# Tuning a minibinder against a Stappiaceae recombinase family protein

The target, a recombinase family protein from Stappiaceae, or possibly one domain of it: MEAETRTFAYTLVTDGREQAQERAALIRRDVDYLFQDWMVKPNKRRLQFERMKLHLQPGDTLIVWKLERLGLDDAEMLSFLEWLRSRQVTLKCLSQAGTLTDFIVKLRQSLCLADPLAGHDGHVLRHLCELETQAEKLAKDLQSLDTDAAATADSVKALAGDVRKHLGFIARQIRFGEYSSALGRIDEIVNDF

The starting design, an 86-residue minibinder: MSKKKEKKLIKELLNDPKAIKKAQILFKLILIVEEFEGEEAKRLLLYVRFKFMDTKYYPLVRYFLEEEEGQDVEELDKEAEREFGR

A model of the two together, with the target as the first chain:
């Protein structure tokens, strides 16, 4: 029988004064391992975060104040949470309700990675995938016609890739009620045409 | 635009691979926004339609919406013009 669950705490500190109380809350947990990175300068590497990942083992618990203190964007966050799940590491957020699975589901919906056929998130993902597929077919057809069409085919592929990124952001912005930002991104697409 | 002029323009656009791709992008954007509910999403959809009506690609977008989705584009465009046309 396993005797004790090991506990880890992590935080990225961007403003020590504003985060003093939440850092104190992490310290009061008396965790086995406390890791802190300080984002004093742009592009500073998070060495303690990487060291923490090397220490984590199945059965460990990772404690954070809130997900944002991991300092990851949404795609990086999803990858990390999936990694925690695959290693059977429990996540505990002191200021956010939810399990590791709850956070993964929410992030997948935000990133339009839900089952492509299972709902309107799936319908959005299907439209994005169809756009990419149609661009690839057009590029192949152009390349089969002549050598001068190769630059046009590359241009079509590049356009589809760039627009898929914009459409993905638009869908996420609408899902989270950020309609003014979605409008701005739509205007960018129209202005580039 | 008369329907005869529109059909001629559609044929010209169908011979331009970049125009086809741009029309497909605008068409898919409309479909994506349509997947969302609520008054703000509905207002966004009307804005999107209004903005796209001014592009040279709109005859082809309209064709895709009518032929592939069965939409009454004329009525929807009138609604967008009522909301944003001034």
């Amino acid at each position: 029988m396993e005797a004790e669950t090991r506990t880890f705490a992590y935080t990225l500190v961007t403003d020590g004064r504003e985060q003093a109380q939440e850092r104190a809350a992490l310290i009061r947990r008396d965790v086995d391992y406390l890791f802190q990175d300080w984002m004093v300068k742009p592009n500073k590497r998070r060495l303690q975060f990487e060291r923490m990942k090397l220490h984590l083992q199945p059965g460990d618990t990772l404690i954070v104040w809130k997900l944002e203190r991991l300092g990851l964007d949404d795609a990086e966050m999803l990858s990390f949470l999936e990694w925690l799940r695959s290693r059977q590491v429990t996540l505990k957020c002191l200021s956010q309700a939810g399990t590791l699975t709850d956070f993964i589901v929410k992030l997948r919906q935000s990133l339009c990675l839900a089952d492509p056929l299972a709902g309107h998130d799936g319908h959005v993902l299907r439209h994005l995938c169809e756009l990419e597929t149609q661009a690839e077919k057009l590029a192949k057809d152009l390349q089969s016609l002549d050598t001068d069409a190769a630059a046009t085919a590359d241009s079509v592929k590049a356009l589809a890739g760039d627009v898929r990124k914009h459409l993905g952001f638009i869908a996420r912005q609408i899902r989270f009620g950020e309609y003014s930002s979605a409008l701005g991104r739509i205007d960018e697409i129209v202005n580039d045409f | 635009m008369s329907k005869k002029k529109e059909k001629k323009l559609i044929k010209e656009l169908l011979n331009d691979p970049k125009a086809i791709k741009k029309a497909q992008i605008l068409f898919k954007l409309i479909l994506i926004v349509e997947e969302f509910e609520g008054e703000e999403a509905k207002r966004l959809l009307l804005y999107v339609r209004f903005k796209f009506m001014d592009t040279k690609y709109y005859p082809l977008v309209r064709y895709f919406l009518e032929e592939e989705e069965g939409q009454d584009v004329e009525e929807l465009d009138k609604e967008a013009e009522r909301e944003f046309g001034r």

The site is a largely helical surface of the target. Its nonpolar stretch includes Leu131, Val156, Leu159, Val163, Leu167, Ile174, Ile186 and Phe193, with polar His120, His123, His127, Glu130 and Asp187 alongside. The binder meets it mainly through helices 2 and 3. All structures and effects here come from prediction, and no binding was measured.

## 1. What does V48T do?

Binder Val48, in helix 3, rests against target Ile186. Threonine swaps one of its methyls for a hydroxyl.

Result: The predicted effect is negative, and the candidate has no reliable binding pose. A hydroxyl may be unwelcome beside Ile186 in this setting. The starting design remains the running best.

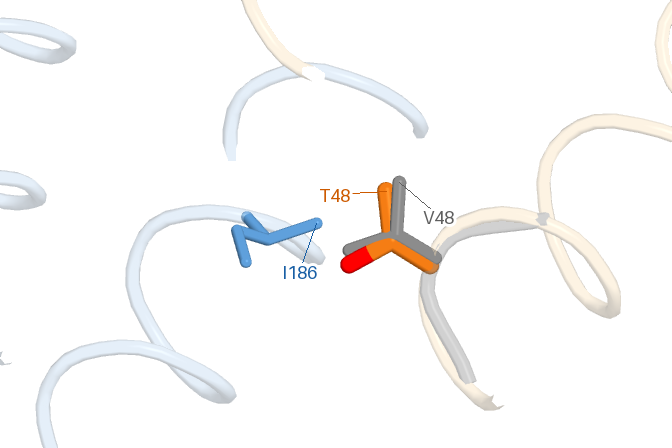
V48T overlaid on the earlier pose near Ile186, with the old side chain gray, the new one orange and target residues blue. Dashes in these pictures mark polar contacts in a single prediction; a bond that most other predictions lack is treated as absent in the text.

## 2. How does K28Q fare?

Binder Lys28, in helix 2, lies against target His127 and forms a salt bridge with Glu130.

Result: This candidate scores below the running best and cannot be placed with confidence. Neutral glutamine cannot form the salt bridge, which probably matters.

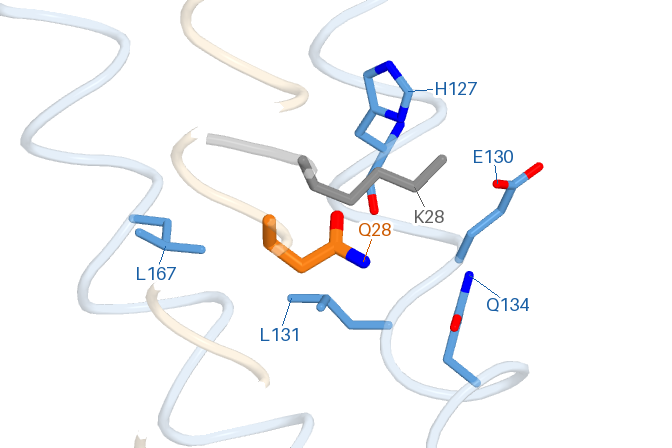
K28Q among target His127, Glu130, Leu131 and Gln134.

## 3. What about L14M?

Binder Leu14 sits in helix 1 and makes no consistent contact with the target.

Result: Predicted affinity increases, and L14M joins the running best. Met14 also stays off the target, although binder Lys28 now reaches target Leu131. The effect is presumably indirect, and the contacts do not settle its cause.

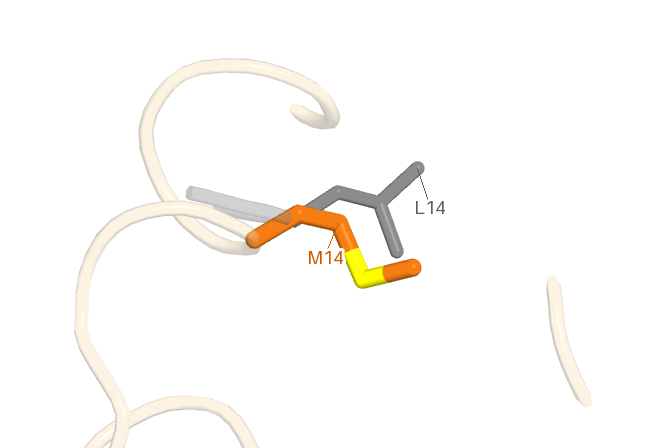
L14M, with no target residue close enough to draw.

## 4. What happens with Y57E?

Binder Tyr57, in helix 4, leans on target Phe193.

Result: The edit is expected to hurt badly, and no dependable pose emerges. A carboxylate is likely a poor substitute for an aromatic ring beside phenylalanine.

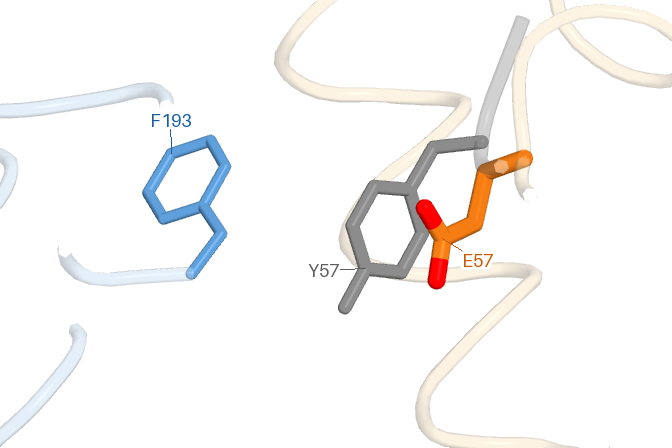
Y57E beside target Phe193.

## 5. Where does K21I lead?

Binder Lys21, in helix 2, hydrogen-bonds to the backbone of target Leu131 and touches that residue, Ala135, Val156, Leu159 and Ala160.

Result: K21I is expected to enhance affinity greatly and is carried forward. Ile21 nestles against Ala135, Val156 and Ala160, while binder Pro17 gains target Leu138. This nonpolar pocket probably prefers a branched hydrocarbon to a charged amine, even at the cost of the hydrogen bond.

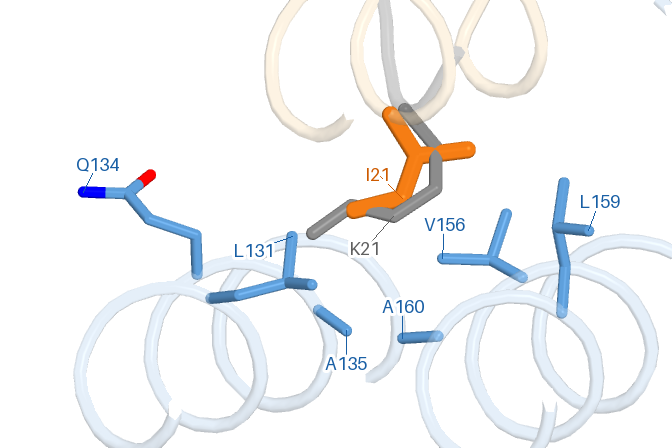
K21I among target Leu131, Ala135, Val156, Leu159 and Ala160.

## 6. How does K18R+Y47E compare?

Binder Lys18, in helix 2, only grazes target Ser155. Binder Tyr47, in helix 3, contacts target Leu183 and hydrogen-bonds to Asp187.

Result: Predicted affinity is about unchanged, so neither edit is kept. Arg18 touches Thr152 and hydrogen-bonds to Ser155, while Glu47 retains Leu183 but loses Asp187. The gain and loss may cancel, or both may be minor.

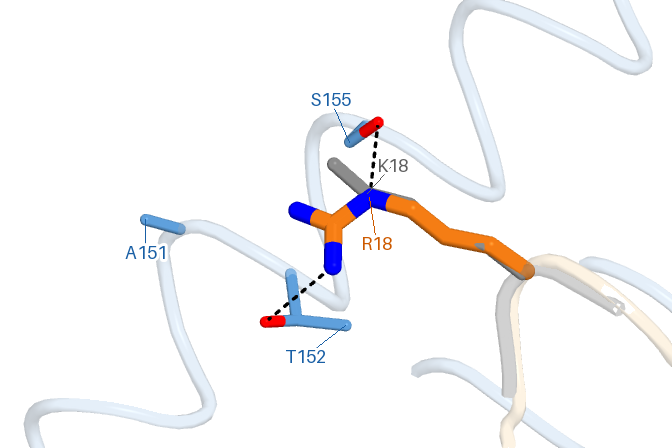
K18R near target Ala151, Thr152 and Ser155.

## 7. What comes of L26M+F52W?

Binder Leu26, in helix 2, touches target Phe193. Binder Phe52, in helix 3, covers target Ile186 and Val190.

Result: The pair is expected to reduce affinity. Met26 adds Val190 and Trp52 keeps the old partners, but binder Lys51 loses Val190 and binder Glu35 loses its backbone hydrogen bond to target His120. Crowding is plausible, though neither edit can be singled out.

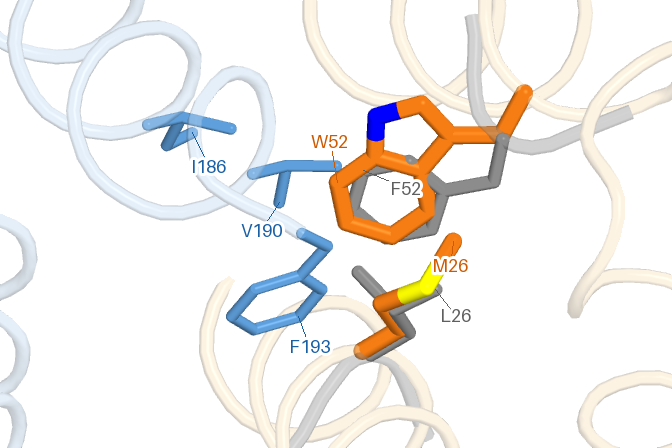
L26M+F52W around target Ile186, Val190 and Phe193.

## 8. What does K18I do?

Binder Lys18, which skims target Ser155, becomes nonpolar.

Result: The candidate scores level with the running best and is set aside. Ile18 merely brushes Ser155 and Val156, so this position seems too peripheral to contribute much.

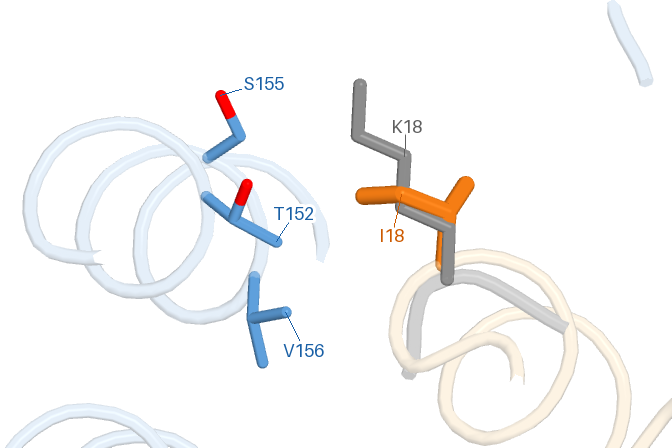
K18I near target Thr152, Ser155 and Val156.

## 9. How does A41L fare?

Binder Ala41, in helix 3, makes only slight contact with target Tyr179.

Result: Predicted affinity decreases sharply. Leu41 does engage Tyr179, but binder Ile25 loses target Leu159, and Glu35 loses its hydrogen bonds to His120 and His123. The extra bulk may lever the binder out of position.

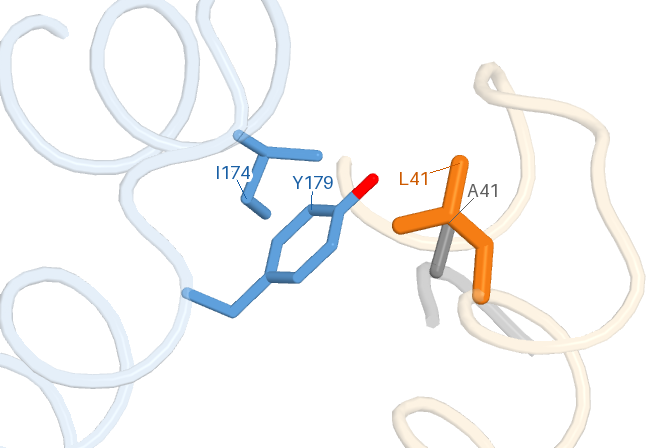
A41L beside target Ile174 and Tyr179.

## 10. What about V48T+F52I?

Binder Val48 and Phe52 both contact target Ile186, and Phe52 also reaches Val190.

Result: The predicted effect is positive, and both edits enter the running best. Thr48 holds on to Ile186, while Ile52 only grazes Val190. Elsewhere, binder Ile21, Gln24 and Val33 gain target Leu138, Gln134 and Ile174, respectively, as Pro17 loses Leu138 and Thr152.

A smaller residue 52 may let the helices settle differently. However, F52I is not tested alone, and V48T scored lower by itself before L14M and K21I were present, so the credit belongs to the pair in this background.

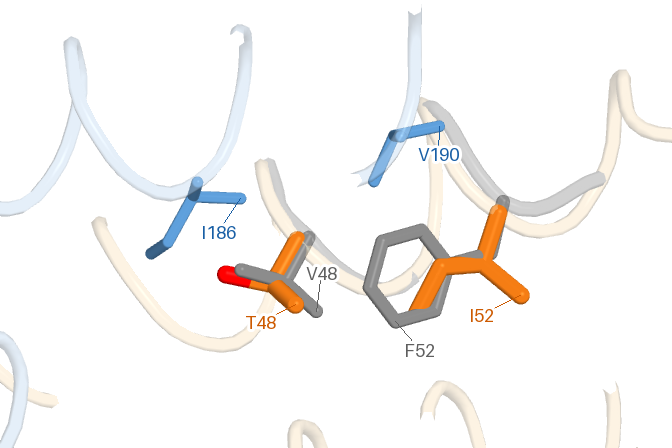
V48T+F52I near target Ile186 and Val190, with the old binder overlaid on the new pose.

## 11. What happens with L44E?

Binder Leu44, in helix 3, sits among target Ile174, Leu183 and Ile186.

Result: This candidate scores far below the running best. Glu44 touches Tyr179 and Leu183 but gives up both isoleucines, and binder Thr48 also loses Ile186. Burying a charge in this greasy patch is probably costly.

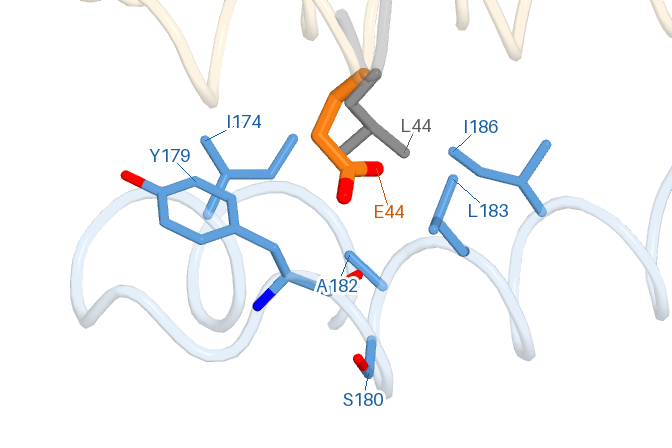
L44E among target Ile174, Tyr179, Leu183 and Ile186.

## 12. Where does E35N+F36L lead?

Binder Glu35, at the end of helix 2, hydrogen-bonds to target His120, His123 and His127 and touches Val124. Binder Phe36, in the following loop, contacts target Val124, Ala171, Ile174 and Arg175.

Result: The predicted effect is strongly negative. Asn35 just brushes His123 and His127, and Leu36 retains only Ala171. The smaller side chains seem to leave this end underfilled, though their shares of the loss cannot be separated.

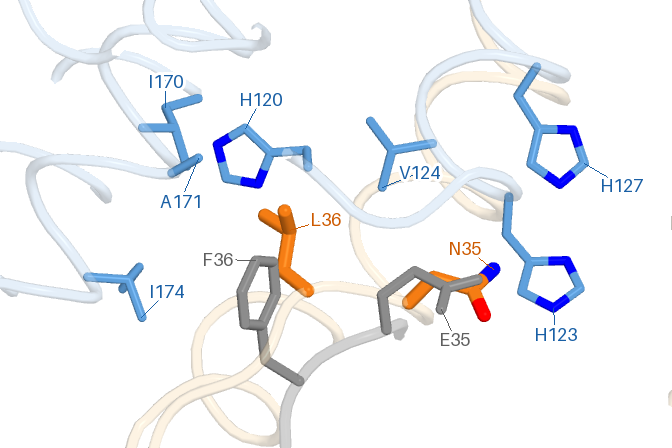
E35N+F36L near target His120, His123, Val124, His127, Ala171 and Ile174.

## 13. How does I25W compare?

Binder Ile25, in helix 2, fits against target Leu131, Leu159, Val163 and Phe193.

Result: I25W is expected to reduce affinity substantially. Trp25 hydrogen-bonds to the Val163 backbone and reaches Leu167, Ile170 and Ile189, but abandons Leu131 and Leu159. The large ring probably cannot fit where isoleucine sits, and its new contacts do not compensate.

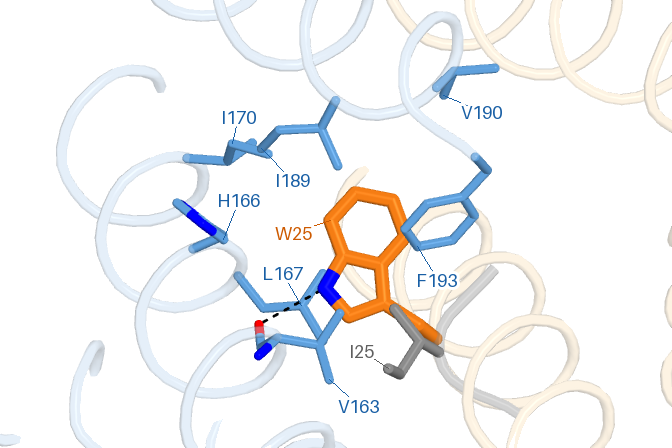
I25W among target Val163, Leu167, Ile170, Ile189 and Phe193.

## 14. What does E35W do?

Binder Glu35, with its hydrogen bonds to target His120, His123 and His127, becomes a bulky aromatic.

Result: Predicted affinity holds roughly steady, and the edit is not kept. Trp35 lies against His123 without those bonds, while binder Lys28 gains one to His127. Glutamate therefore looks replaceable, which hints, without proving, that F36L was the costlier edit in candidate 12.

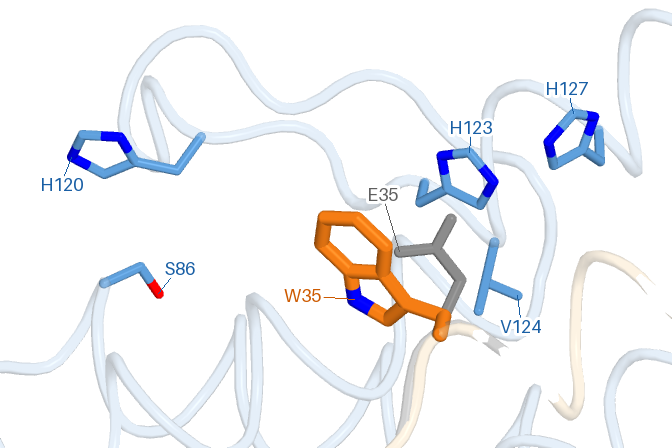
E35W near target His120, His123, Val124 and His127.

## 15. How does L44K fare?

Binder Leu44, which contacts target Ile174, Leu183 and Ile186, takes on a positive charge.

Result: Predicted affinity decreases steeply, and the pose becomes uncertain. Together with L44E, this suggests that the patch resists charge of either sign.

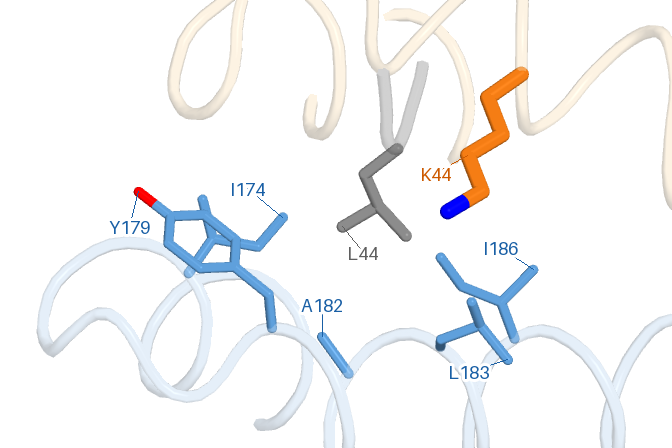
L44K overlaid on the earlier pose, among target Ile174, Tyr179, Leu183 and Ile186.

## 16. What comes of L44F+G70A?

Binder Leu44 becomes aromatic at its patch of target Ile174, Leu183 and Ile186. Binder Gly70 lies in a loop with no lasting target contact.

Result: The pair is expected to hurt considerably. Phe44 adds Tyr179 and Ala182, and Ala70 stays off the target. Meanwhile, binder Ile21, Gln24 and Phe36 lose target Leu138, Gln134 and Val124, respectively. The ring may be too large, although replacing a flexible loop glycine could also contribute.

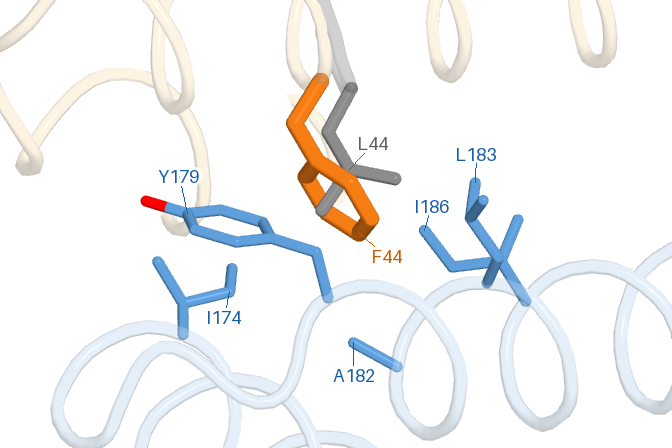
L44F among target Ile174, Tyr179, Ala182, Leu183 and Ile186.

## What this target wants from a binder

The best design overall is candidate 10, carrying L14M+K21I+V48T+F52I. It scores far above the start, with a confidently predicted interface.

Its sequence: MSKKKEKKLIKELMNDPKAIIKAQILFKLILIVEEFEGEEAKRLLLYTRFKIMDTKYYPLVRYFLEEEEGQDVEELDKEAEREFGR

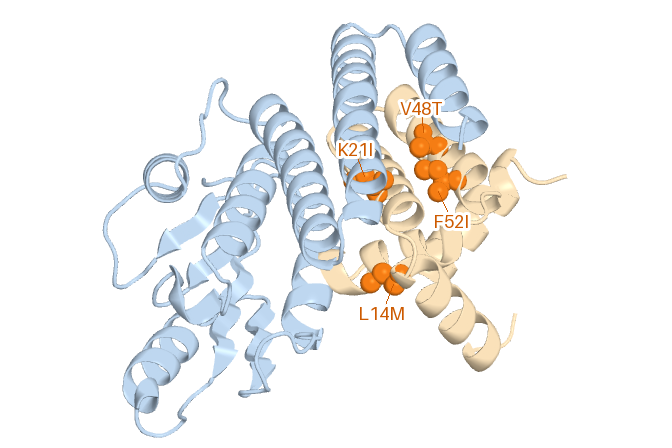
The final complex, with the target pale blue, the binder pale orange and side chains that differ from the start as orange spheres.

The predictions favor a nonpolar core of well-fitted, medium-sized side chains. On the binder, that means isoleucine at 21 for target Ala135, Val156 and Ala160, isoleucine at 25 for Leu131, Leu159 and Val163, and leucine at 44 for Ile174, Leu183 and Ile186. Binder Leu29 and Ile32 complete this core but were never varied.

Around it, the predictions favor a positive charge at binder position 28 facing target Glu130, an aromatic at 57 facing Phe193, a small residue at 41 and, less certainly, phenylalanine at 36. Thr48 and Ile52 are supported only as a pair, and Met14 seems to help indirectly. Positions 18 and 35 tolerate some variation.

The main things to avoid are charge at 21, 44 or 57 and extra bulk at 25, 41 and possibly 44. At this site, a side chain that touches more of the target can still lower predicted affinity.